The target is tRNA-specific adenosine deaminase.

Target sequence: MSDVELDHEYWMRHALTLAKRAWDEREVPVGAVLVHNHRVIGEGWNRPIGRHDPTAHAEIMALRQGGLVLQNYRLLDTTLYVTLEPCVMCAGAMVHSRIGRVVFGARDAKTGAAGSLIDVLHHPGMNHRVEIIEGVLRDECATLLSDFFRMRRQEIKALKKADRAEGAGPAV

Starting nanobody, numbered sequentially along the chain rather than by an antibody scheme: QVQLQESGGGLVQPGGSLRLSCAASGSDFSKTVMGWYRQPPGKQREWVATIFTKGNTAYADSVKGRFAISRDNAKNTVYLQMNDLKPEDTAVYYCNADYSSGDSWGQGTQVTVSS

Backbone model:
Amino acid sequence: MSDVELDHEYWMRHALTLAKRAWDEREVPVGAVLVHNHRVIGEGWNRPIGRHDPTAHAEIMALRQGGLVLQNYRLLDTTLYVTLEPCVMCAGAMVHSRIGRVVFGARDAKTGAAGSLIDVLHHPGMNHRVEIIEGVLRDECATLLSDFFRMRRQEIKALKKADRAEGAGPAV
Amino acid sequence: QVQLQESGGGLVQPGGSLRLSCAASGSDFSKTVMGWYRQPPGKQREWVATIFTKGNTAYADSVKGRFAISRDNAKNTVYLQMNDLKPEDTAVYYCNADYSSGDSWGQGTQVTVSS
Repeated sequence: MSDVELDHEYWMRHALTLAKRAWDEREVPVGAVLVHNHRVIGEGWNRPIGRHDPTAHAEIMALRQGGLVLQNYRLLDTTLYVTLEPCVMCAGAMVHSRIGRVVFGARDAKTGAAGSLIDVLHHPGMNHRVEIIEGVLRDECATLLSDFFRMRRQEIKALKKADRAEGAGPAV
Repeated sequence: QVQLQESGGGLVQPGGSLRLSCAASGSDFSKTVMGWYRQPPGKQREWVATIFTKGNTAYADSVKGRFAISRDNAKNTVYLQMNDLKPEDTAVYYCNADYSSGDSWGQGTQVTVSS
């Protein structure tokens, strides 16, 4: 494994700890870390439900902090590590902020905008090209998401059971 | 919801030092991103420093080399050590948890740097 590959896994594991924080907050578990010159300049985790903010994705949180650190909305020569392929909104934010590179773990076949559903990052009409590196800790990133949705399905099933039992009970 | 209480402000001469404290309650502090912001008289609130969940730090250029952010997870407290203070550092200083906005700001602590 090259030193560059080891660095990517290191930062993706950091992003995974933030994803687990989103899990603890009952959010889809996505985490992101923005790195510039080998230093963290932004951390983010998915929070749209808790923040009542449809734009509060892990990537957006990390990019906003990076803007404060660099005192610039253009985040040149930065790398954004994210546990899940970015959606159209976040891919657009990456182009607009001029990040150098995105590194992601798992693909998102349904909403991914780095090649799965659509390729926003490399669309020929874009005025900035973001380098894409995919599959860093792919299985860990994917498993965290599938485990979360399994847990949520089980919770919903249990709540429906409790509602039927309460409604069908002695309340007659 | 995290509740934040800033302290340690005061009046100090140029070149002096102060240490601000921010006590946090309510959530798992060890997993929070903590920051300091300040609002100079008549100006908008501006970012000063951040300490990330693994202890990495970042600073605004205007304070780099003079201010140091640190945390004590056992006491649920974040600190801002301010050295070589200048009149332009005069502001109300606020701590912040997890990039919160709106209702989660504390009351702040006044720092006045004046000869």

All structures and outcomes described here are computed predictions, not laboratory measurements.

## Variant 1: positions 52 and 99

The binder's replacements are Phe52 to Ile in CDR2 and Tyr99 to Phe in CDR3. Phe52 lies across the target strand from Val40 to Glu43, Tyr99 hydrogen-bonds to that glutamate's backbone, and both touch target Gln65.

Bearing these replacements, the binder is predicted to bind far less strongly. No reliable bound structure emerges, so new contacts are unknown. Losing either the flat ring or the tyrosine hydroxyl could be responsible. The starting design remains the incumbent, the best so far.

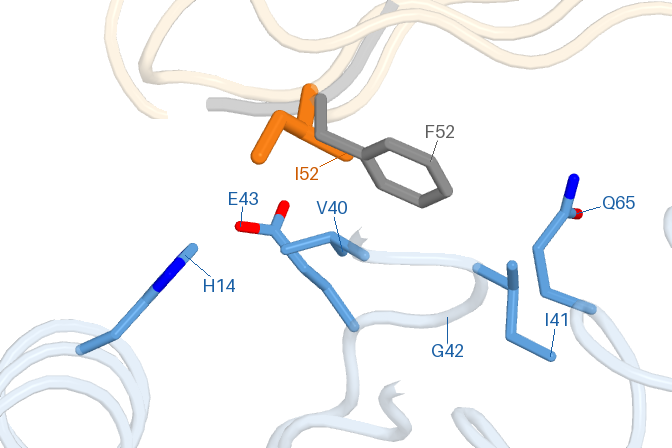
Phe52 to Ile, overlaid on the earlier pose near target Val40 to Glu43, with the old side chain gray, the new orange and target residues blue. These views use one predicted model apiece and draw its polar contacts as dashes; some don't hold up in repeat predictions, and the text doesn't count them.

## Variant 2: positions 54 and 98

The binder changes Lys54 to Gln in CDR2 and Asp98 to Glu in CDR3. Lys54 touches target His14, while Asp98 forms a salt bridge with target Arg21 and contacts Trp45 and Arg47.

In their presence, predicted binding appears enhanced, and both are kept. Gln54 still touches His14, and Glu98 now pairs with Arg47 and hydrogen-bonds to target Gln65. The longer acid may help, as may removing a positive charge beside the histidine.

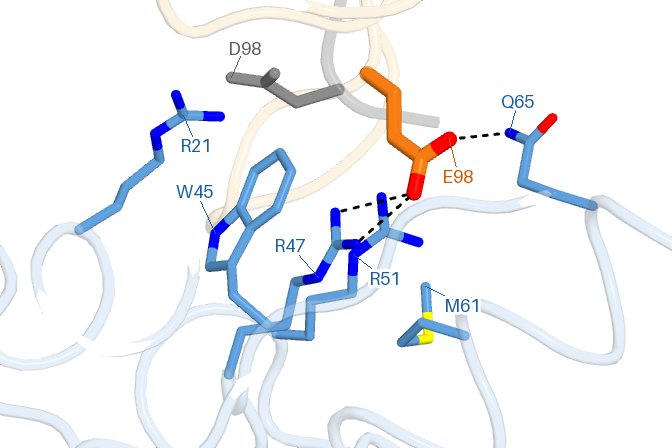
Asp98 to Glu, with target Arg21, Trp45, Arg47 and Gln65.

## Variant 3: positions 33 and 98

The binder takes Val33 to Ile in CDR1 and returns Glu98 to Asp. Val33 rests against target Trp45, and Glu98 engages target Arg47 and Gln65.

The predicted outcome is a gain of affinity, making this the incumbent. Ile33 reaches target Glu43 as well as Trp45, and Asp98 bridges target Arg47 and Arg51. Fuller packing and better charge pairing are both plausible causes.

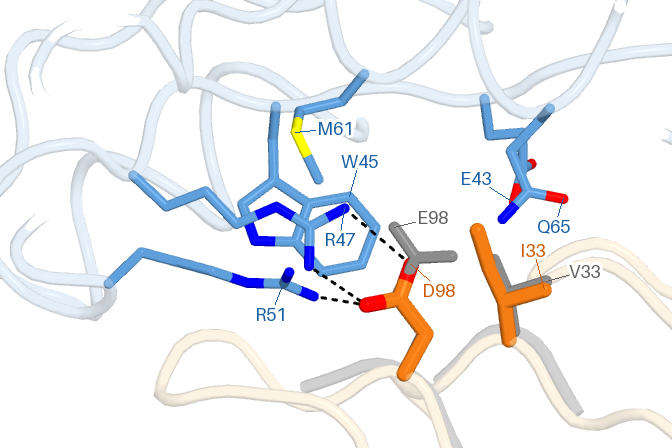
Glu98 to Asp and Val33 to Ile, with target Glu43, Trp45, Arg47 and Arg51.

## Variant 4: positions 56 and 58

The binder's CDR2 receives Asn56 to Arg and Ala58 to Asn. The old residues touch target Val40 and Val69, respectively.

With this pair, the binder is expected to bind far less strongly, and the incumbent stays. Both valine contacts persist, Arg56 reaches target Tyr10 and Trp11, and Asn58 hydrogen-bonds to the Val40 backbone. The added contacts do not explain the loss, though burying larger polar groups beside valines may be costly.

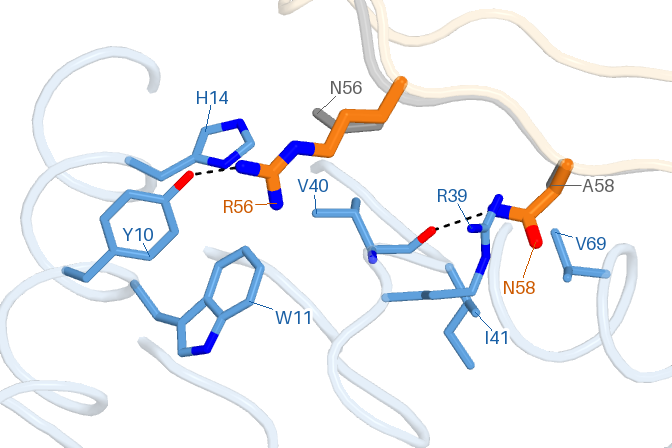
Asn56 to Arg and Ala58 to Asn, with target Tyr10, Trp11, Val40 and Val69.

## Variant 5: positions 33 and 101

Here the binder changes Ile33 to Val and, in CDR3, Ser101 to Arg. Ile33 contacts target Glu43 and Trp45, whereas Ser101 only grazes target Gly50 and Arg51.

With both present, modelled binding appears greatly diminished, and neither is kept. Val33 touches only Trp45, Arg101 finds no lasting partner, and binder Tyr99 and Ser100 lose hydrogen bonds. Reduced packing may contribute, or a positive charge near Arg51 may unsettle the loop.

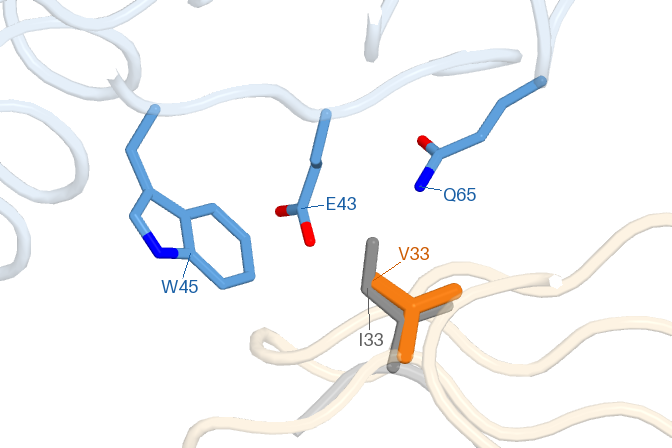
Ile33 to Val, with target Glu43, Trp45 and Gln65.

## Variant 6: positions 99 and 100

The binder's replacements are Tyr99 to Ala and Ser100 to Asn. Both old residues hydrogen-bond through their backbones to target Arg51, and the serine also bonds to target Glu25 and Trp45.

The prediction is essentially no change in affinity, so the incumbent stands. Ala99 only brushes target Arg47 and Arg51, and Asn100 leans on Glu25 without the serine's bonds. Apparently neither the tyrosine ring nor those bonds are essential here.

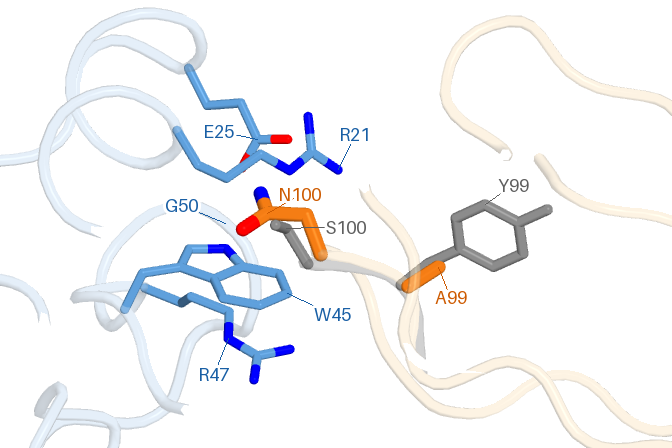
Ser100 to Asn and Tyr99 to Ala, with target Glu25, Trp45 and Arg47.

## Variant 7: positions 52 and 98

This binder combines Phe52 to Ile with Asp98 to Arg. Phe52 covers the target strand from Val40 to Glu43, and Asp98 pairs with target Arg47 and Arg51.

Bearing both, it is predicted to bind far less strongly and is set aside. It cannot be placed on the target with confidence. Arg98 would plausibly repel the arginines, and a second large loss involving Ile52 suggests that the ring matters, although neither variant isolates it.

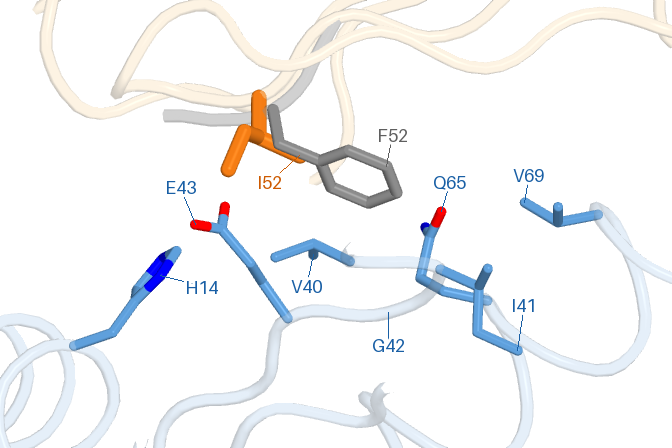
Phe52 to Ile, overlaid on the earlier pose, with target Val40, Ile41, Gly42 and Glu43.

## Variant 8: positions 99 and 100

The binder changes Tyr99 to Thr and Ser100 to Asp. Both backbones hold target Arg51, while the serine also bonds to target Glu25 and Trp45.

In their presence, computed binding appears diminished, leaving the incumbent in place. Thr99 keeps its backbone bond, but Asp100 puts a negative charge beside Glu25, a likely source of repulsion. Elsewhere, binder Tyr37 loses target Leu68, and binder Asp103 loses Arg51.

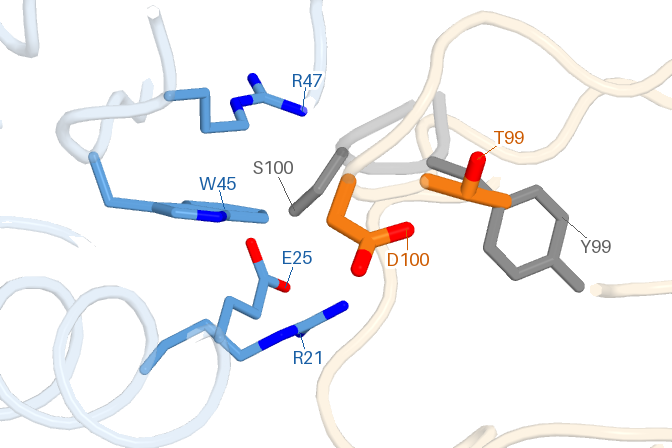
Ser100 to Asp and Tyr99 to Thr, with target Arg21, Glu25, Trp45 and Arg47.

## Variant 9: positions 32 and 103

The binder receives Thr32 to Trp in CDR1 and Asp103 to Glu in CDR3. Thr32 scarcely reaches target Arg21, and Asp103 forms a salt bridge with target Arg51.

The predicted outcome is a gain of affinity, and both replacements join the incumbent. Neither new residue holds a steady target contact, so any benefit is probably indirect. Binder Thr53 now touches target Trp45, and the backbone of binder Gly102 bonds to Arg51, perhaps because the loops settle differently.

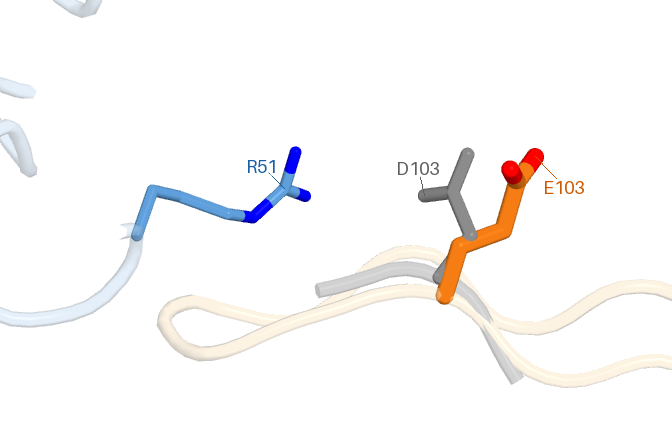
Asp103 to Glu, with target Arg51.

## Variant 10: positions 58 and 100

The binder's replacements are Ala58 to Val and Ser100 to Phe. Ala58 touches target Val69, and Ser100 bonds to target Glu25, Trp45 and Arg51.

Carrying these, the binder is expected to bind less strongly, so neither is kept. Val58 still meets Val69. Phe100 retains the backbone bond to Arg51 and lies against target Glu25, Glu27 and Gly50, a largely polar setting that may suit a hydrophobic ring poorly. Binder Lys64 also approaches the like-charged target Arg39.

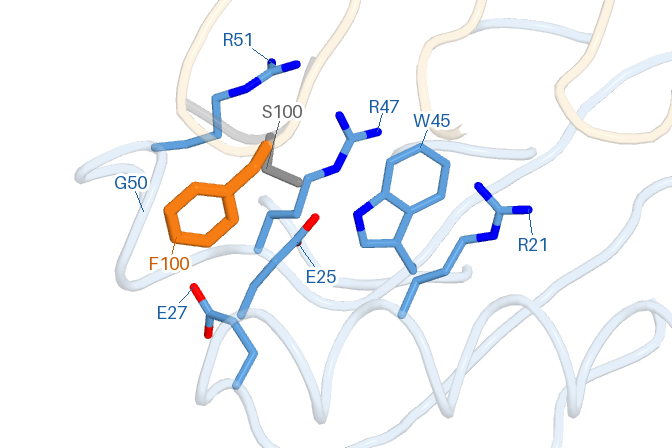
Ser100 to Phe, with target Glu25, Glu27, Gly50 and Arg51.

## Variant 11: positions 99 and 100

The binder changes Tyr99 to Asp and Ser100 to Tyr. The Tyr99 backbone holds target Arg47 and Arg51, and Ser100 bonds to target Glu25, Trp45 and Arg51.

With both present, predicted binding appears diminished, and the incumbent stays. Asp99 preserves the backbone bonds. Tyr100 adds hydrogen bonds to target Glu27 and Gly50, but binder Gly102 loses Arg51. A bulky ring may displace the loop at a cost its new contacts cannot repay.

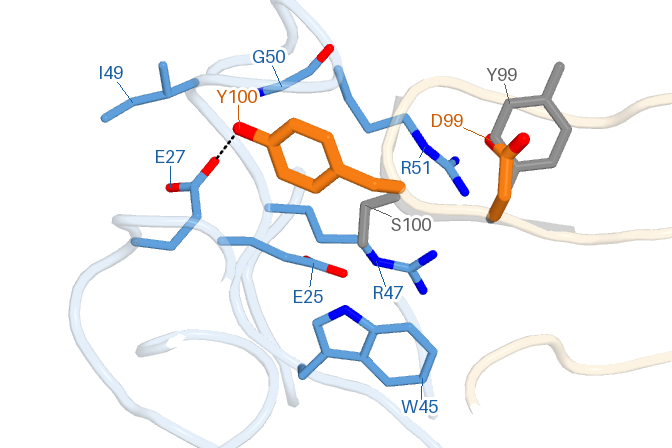
Ser100 to Tyr and Tyr99 to Asp, with target Glu25, Glu27, Arg47, Gly50 and Arg51.

## Variant 12: positions 53 and 54

The binder's CDR2 takes Thr53 to Leu and Gln54 to Ser. Thr53 touches target Trp45 and bonds to target Glu43 through both backbone and hydroxyl. Gln54 rests on target His14.

The computed outcome is a loss of affinity, and the pair is dropped. Leu53 keeps Trp45 and the backbone bond but has no hydroxyl to offer. That absence may be the cause, even though Ser54 keeps His14 and makes its own bonds to Glu43.

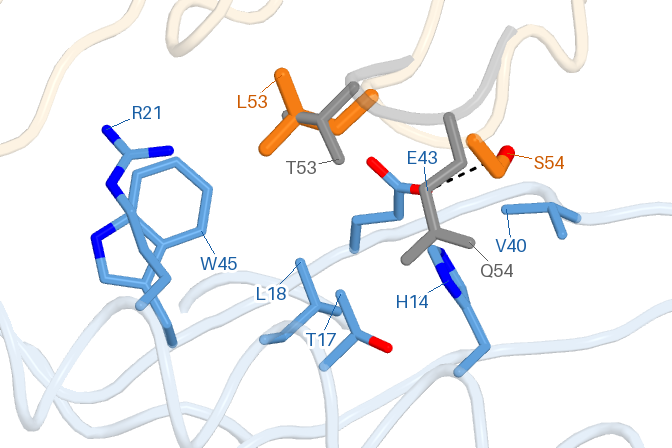
Thr53 to Leu and Gln54 to Ser, with target His14, Glu43 and Trp45.

## Variant 13: positions 53 and 56

This binder combines Thr53 to Ser with Asn56 to Ala. Thr53 engages target Glu43 and Trp45, and Asn56 touches target Val40.

Bearing these replacements, it binds with about the same predicted strength, and the incumbent is retained. Ser53 loses Trp45 but preserves the Glu43 bonds and adds one to target Arg21. Ala56 still touches Val40. A small hydroxyl side chain seems sufficient at 53, and the amide at 56 dispensable.

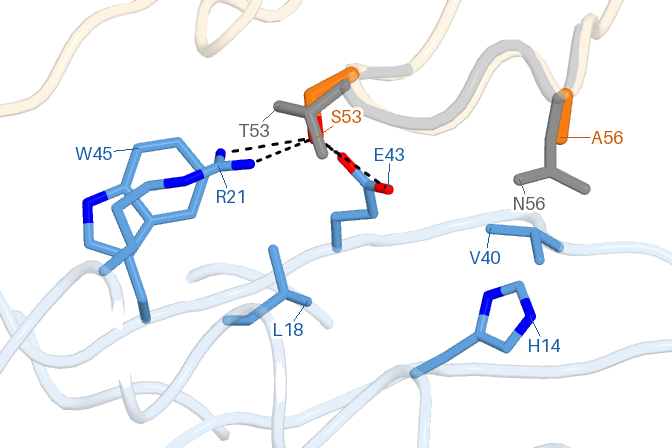
Thr53 to Ser and Asn56 to Ala, with target Arg21, Val40, Glu43 and Trp45.

## Variant 14: positions 33 and 98

The binder changes Ile33 to Met and Asp98 to Ala. Ile33 sits against target Trp45, while Asp98 bridges target Arg47 and Arg51 and bonds to Gln65.

In their presence, modelled binding appears greatly diminished, and neither is kept. There is no dependable complex to inspect. Removing the arginines' acidic partner is a likely cause, though flexible methionine may also fit less well than branched isoleucine.

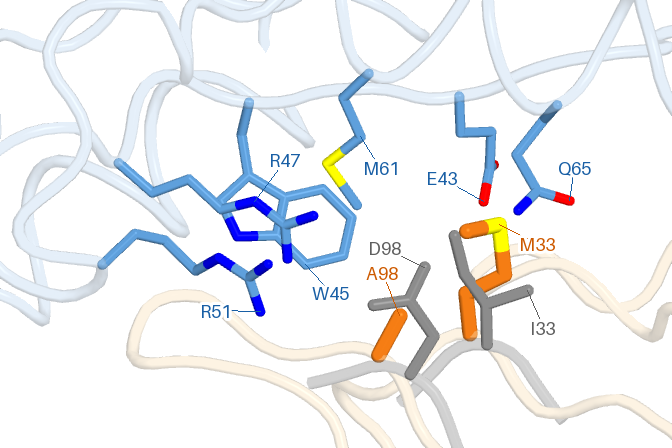
Ile33 to Met and Asp98 to Ala, with target Trp45, Arg47, Arg51 and Gln65.

## Variant 15: positions 32 and 53

The binder's replacements are Trp32 to Gln and Thr53 to Val. Trp32 has no stable target partner, while Thr53 bonds to target Glu43 and touches Trp45.

The prediction is a loss of affinity, so the incumbent stands. Gln32 gains a hydrogen bond to target Arg21. Val53 adds contact with target Leu18 but lacks the side-chain bond to Glu43. Since valine nearly matches threonine in shape, this again points to the hydroxyl, although removing Trp32 may also matter.

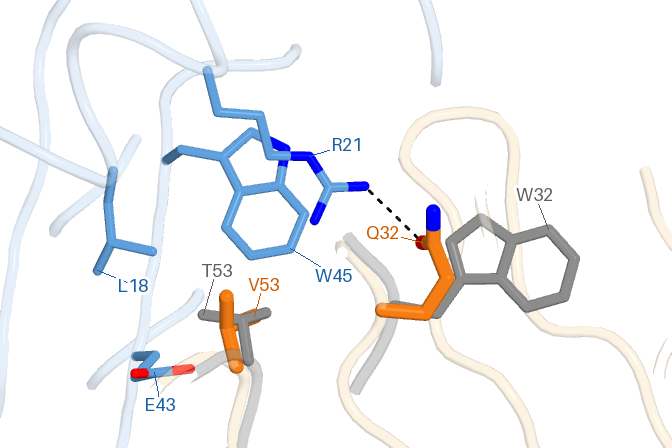
Thr53 to Val and Trp32 to Gln, with target Leu18, Arg21, Glu43 and Trp45.

## Variant 16: positions 58 and 99

The binder receives Ala58 to Trp and Tyr99 to Phe. Ala58 touches target Val69, and the Tyr99 backbone holds target Arg47 and Arg51.

With this pair, the binder is predicted to bind far less strongly and is set aside. Trp58 spreads over target Arg39, Ile41, Val69 and Leu70. However, Phe99 loses Arg51, and binder Thr53 and Ser100 lose target Trp45. The large indole may tilt the binder away from its other contacts.

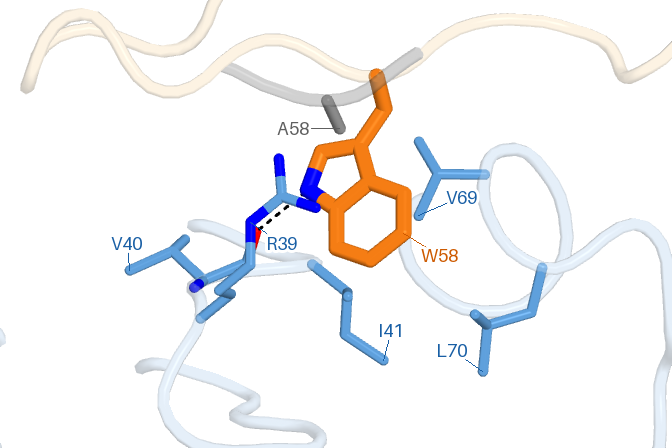
Ala58 to Trp, with target Arg39, Ile41, Val69 and Leu70.

## Variant 17: positions 31 and 53

The binder changes Lys31 to Gly in CDR1 and Thr53 to Gln. Lys31 lies against target Arg21 and bonds to it through the backbone. Thr53 engages target Glu43 and Trp45.

With both present, predicted binding appears diminished, and the incumbent stays. Gly31 and Gln53 retain only their backbone bonds. Glycine has no side chain to pack, and glutamine, though polar, is probably too long to stand in for threonine.

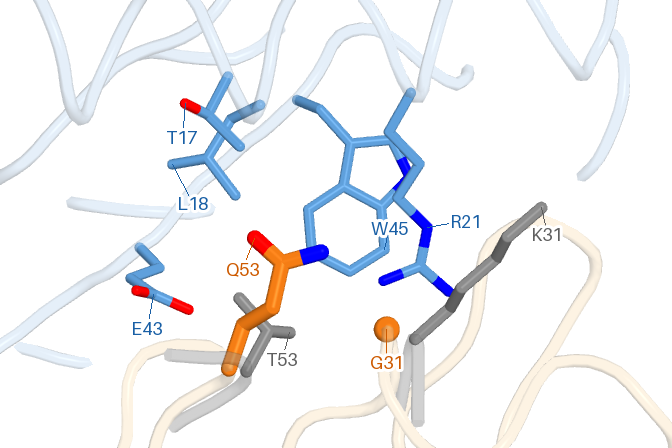
Thr53 to Gln and Lys31 to Gly, with target Arg21, Glu43 and Trp45.

## The resulting design

The best design overall is variant 9, carrying Thr32 to Trp, Val33 to Ile, Lys54 to Gln and Asp103 to Glu. Its predicted binding is far better than the starting nanobody's, and its interface is modelled with confidence.

Final sequence: QVQLQESGGGLVQPGGSLRLSCAASGSDFSKWIMGWYRQPPGKQREWVATIFTQGNTAYADSVKGRFAISRDNAKNTVYLQMNDLKPEDTAVYYCNADYSSGESWGQGTQVTVSS

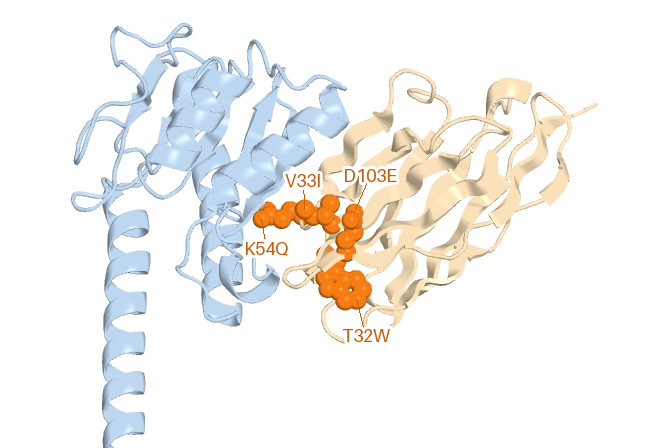
The final complex, with the target pale blue, the binder pale orange and side chains that differ from the start as orange spheres.

## What the predictions favor

Because replacements come in pairs, preferences at single positions are inferences. Along the target strand from Val40 to Trp45, the predictions favor a binder with an aromatic ring at 52, a small hydroxyl side chain at 53 for target Glu43, and isoleucine at 33 against target Trp45. Binder position 58 is best left small beside target Val69, while framework Tyr37 and Trp47 cover target Leu68.

In the binder's CDR3, they favor an acid at 98 facing target Arg47 and Arg51, and a small, neutral, polar residue at 100. Position 99 works mainly through its backbone. Binder Trp32, Gln54 and Glu103 accompany predicted gains, but their individual roles are unresolved.

The predictions argue against removing or reversing the binder's charge at 98, giving up the ring at 52 or the hydroxyl at 53, placing an acid at 100, and adding bulk at 58 or 100, even when that bulk creates new contacts.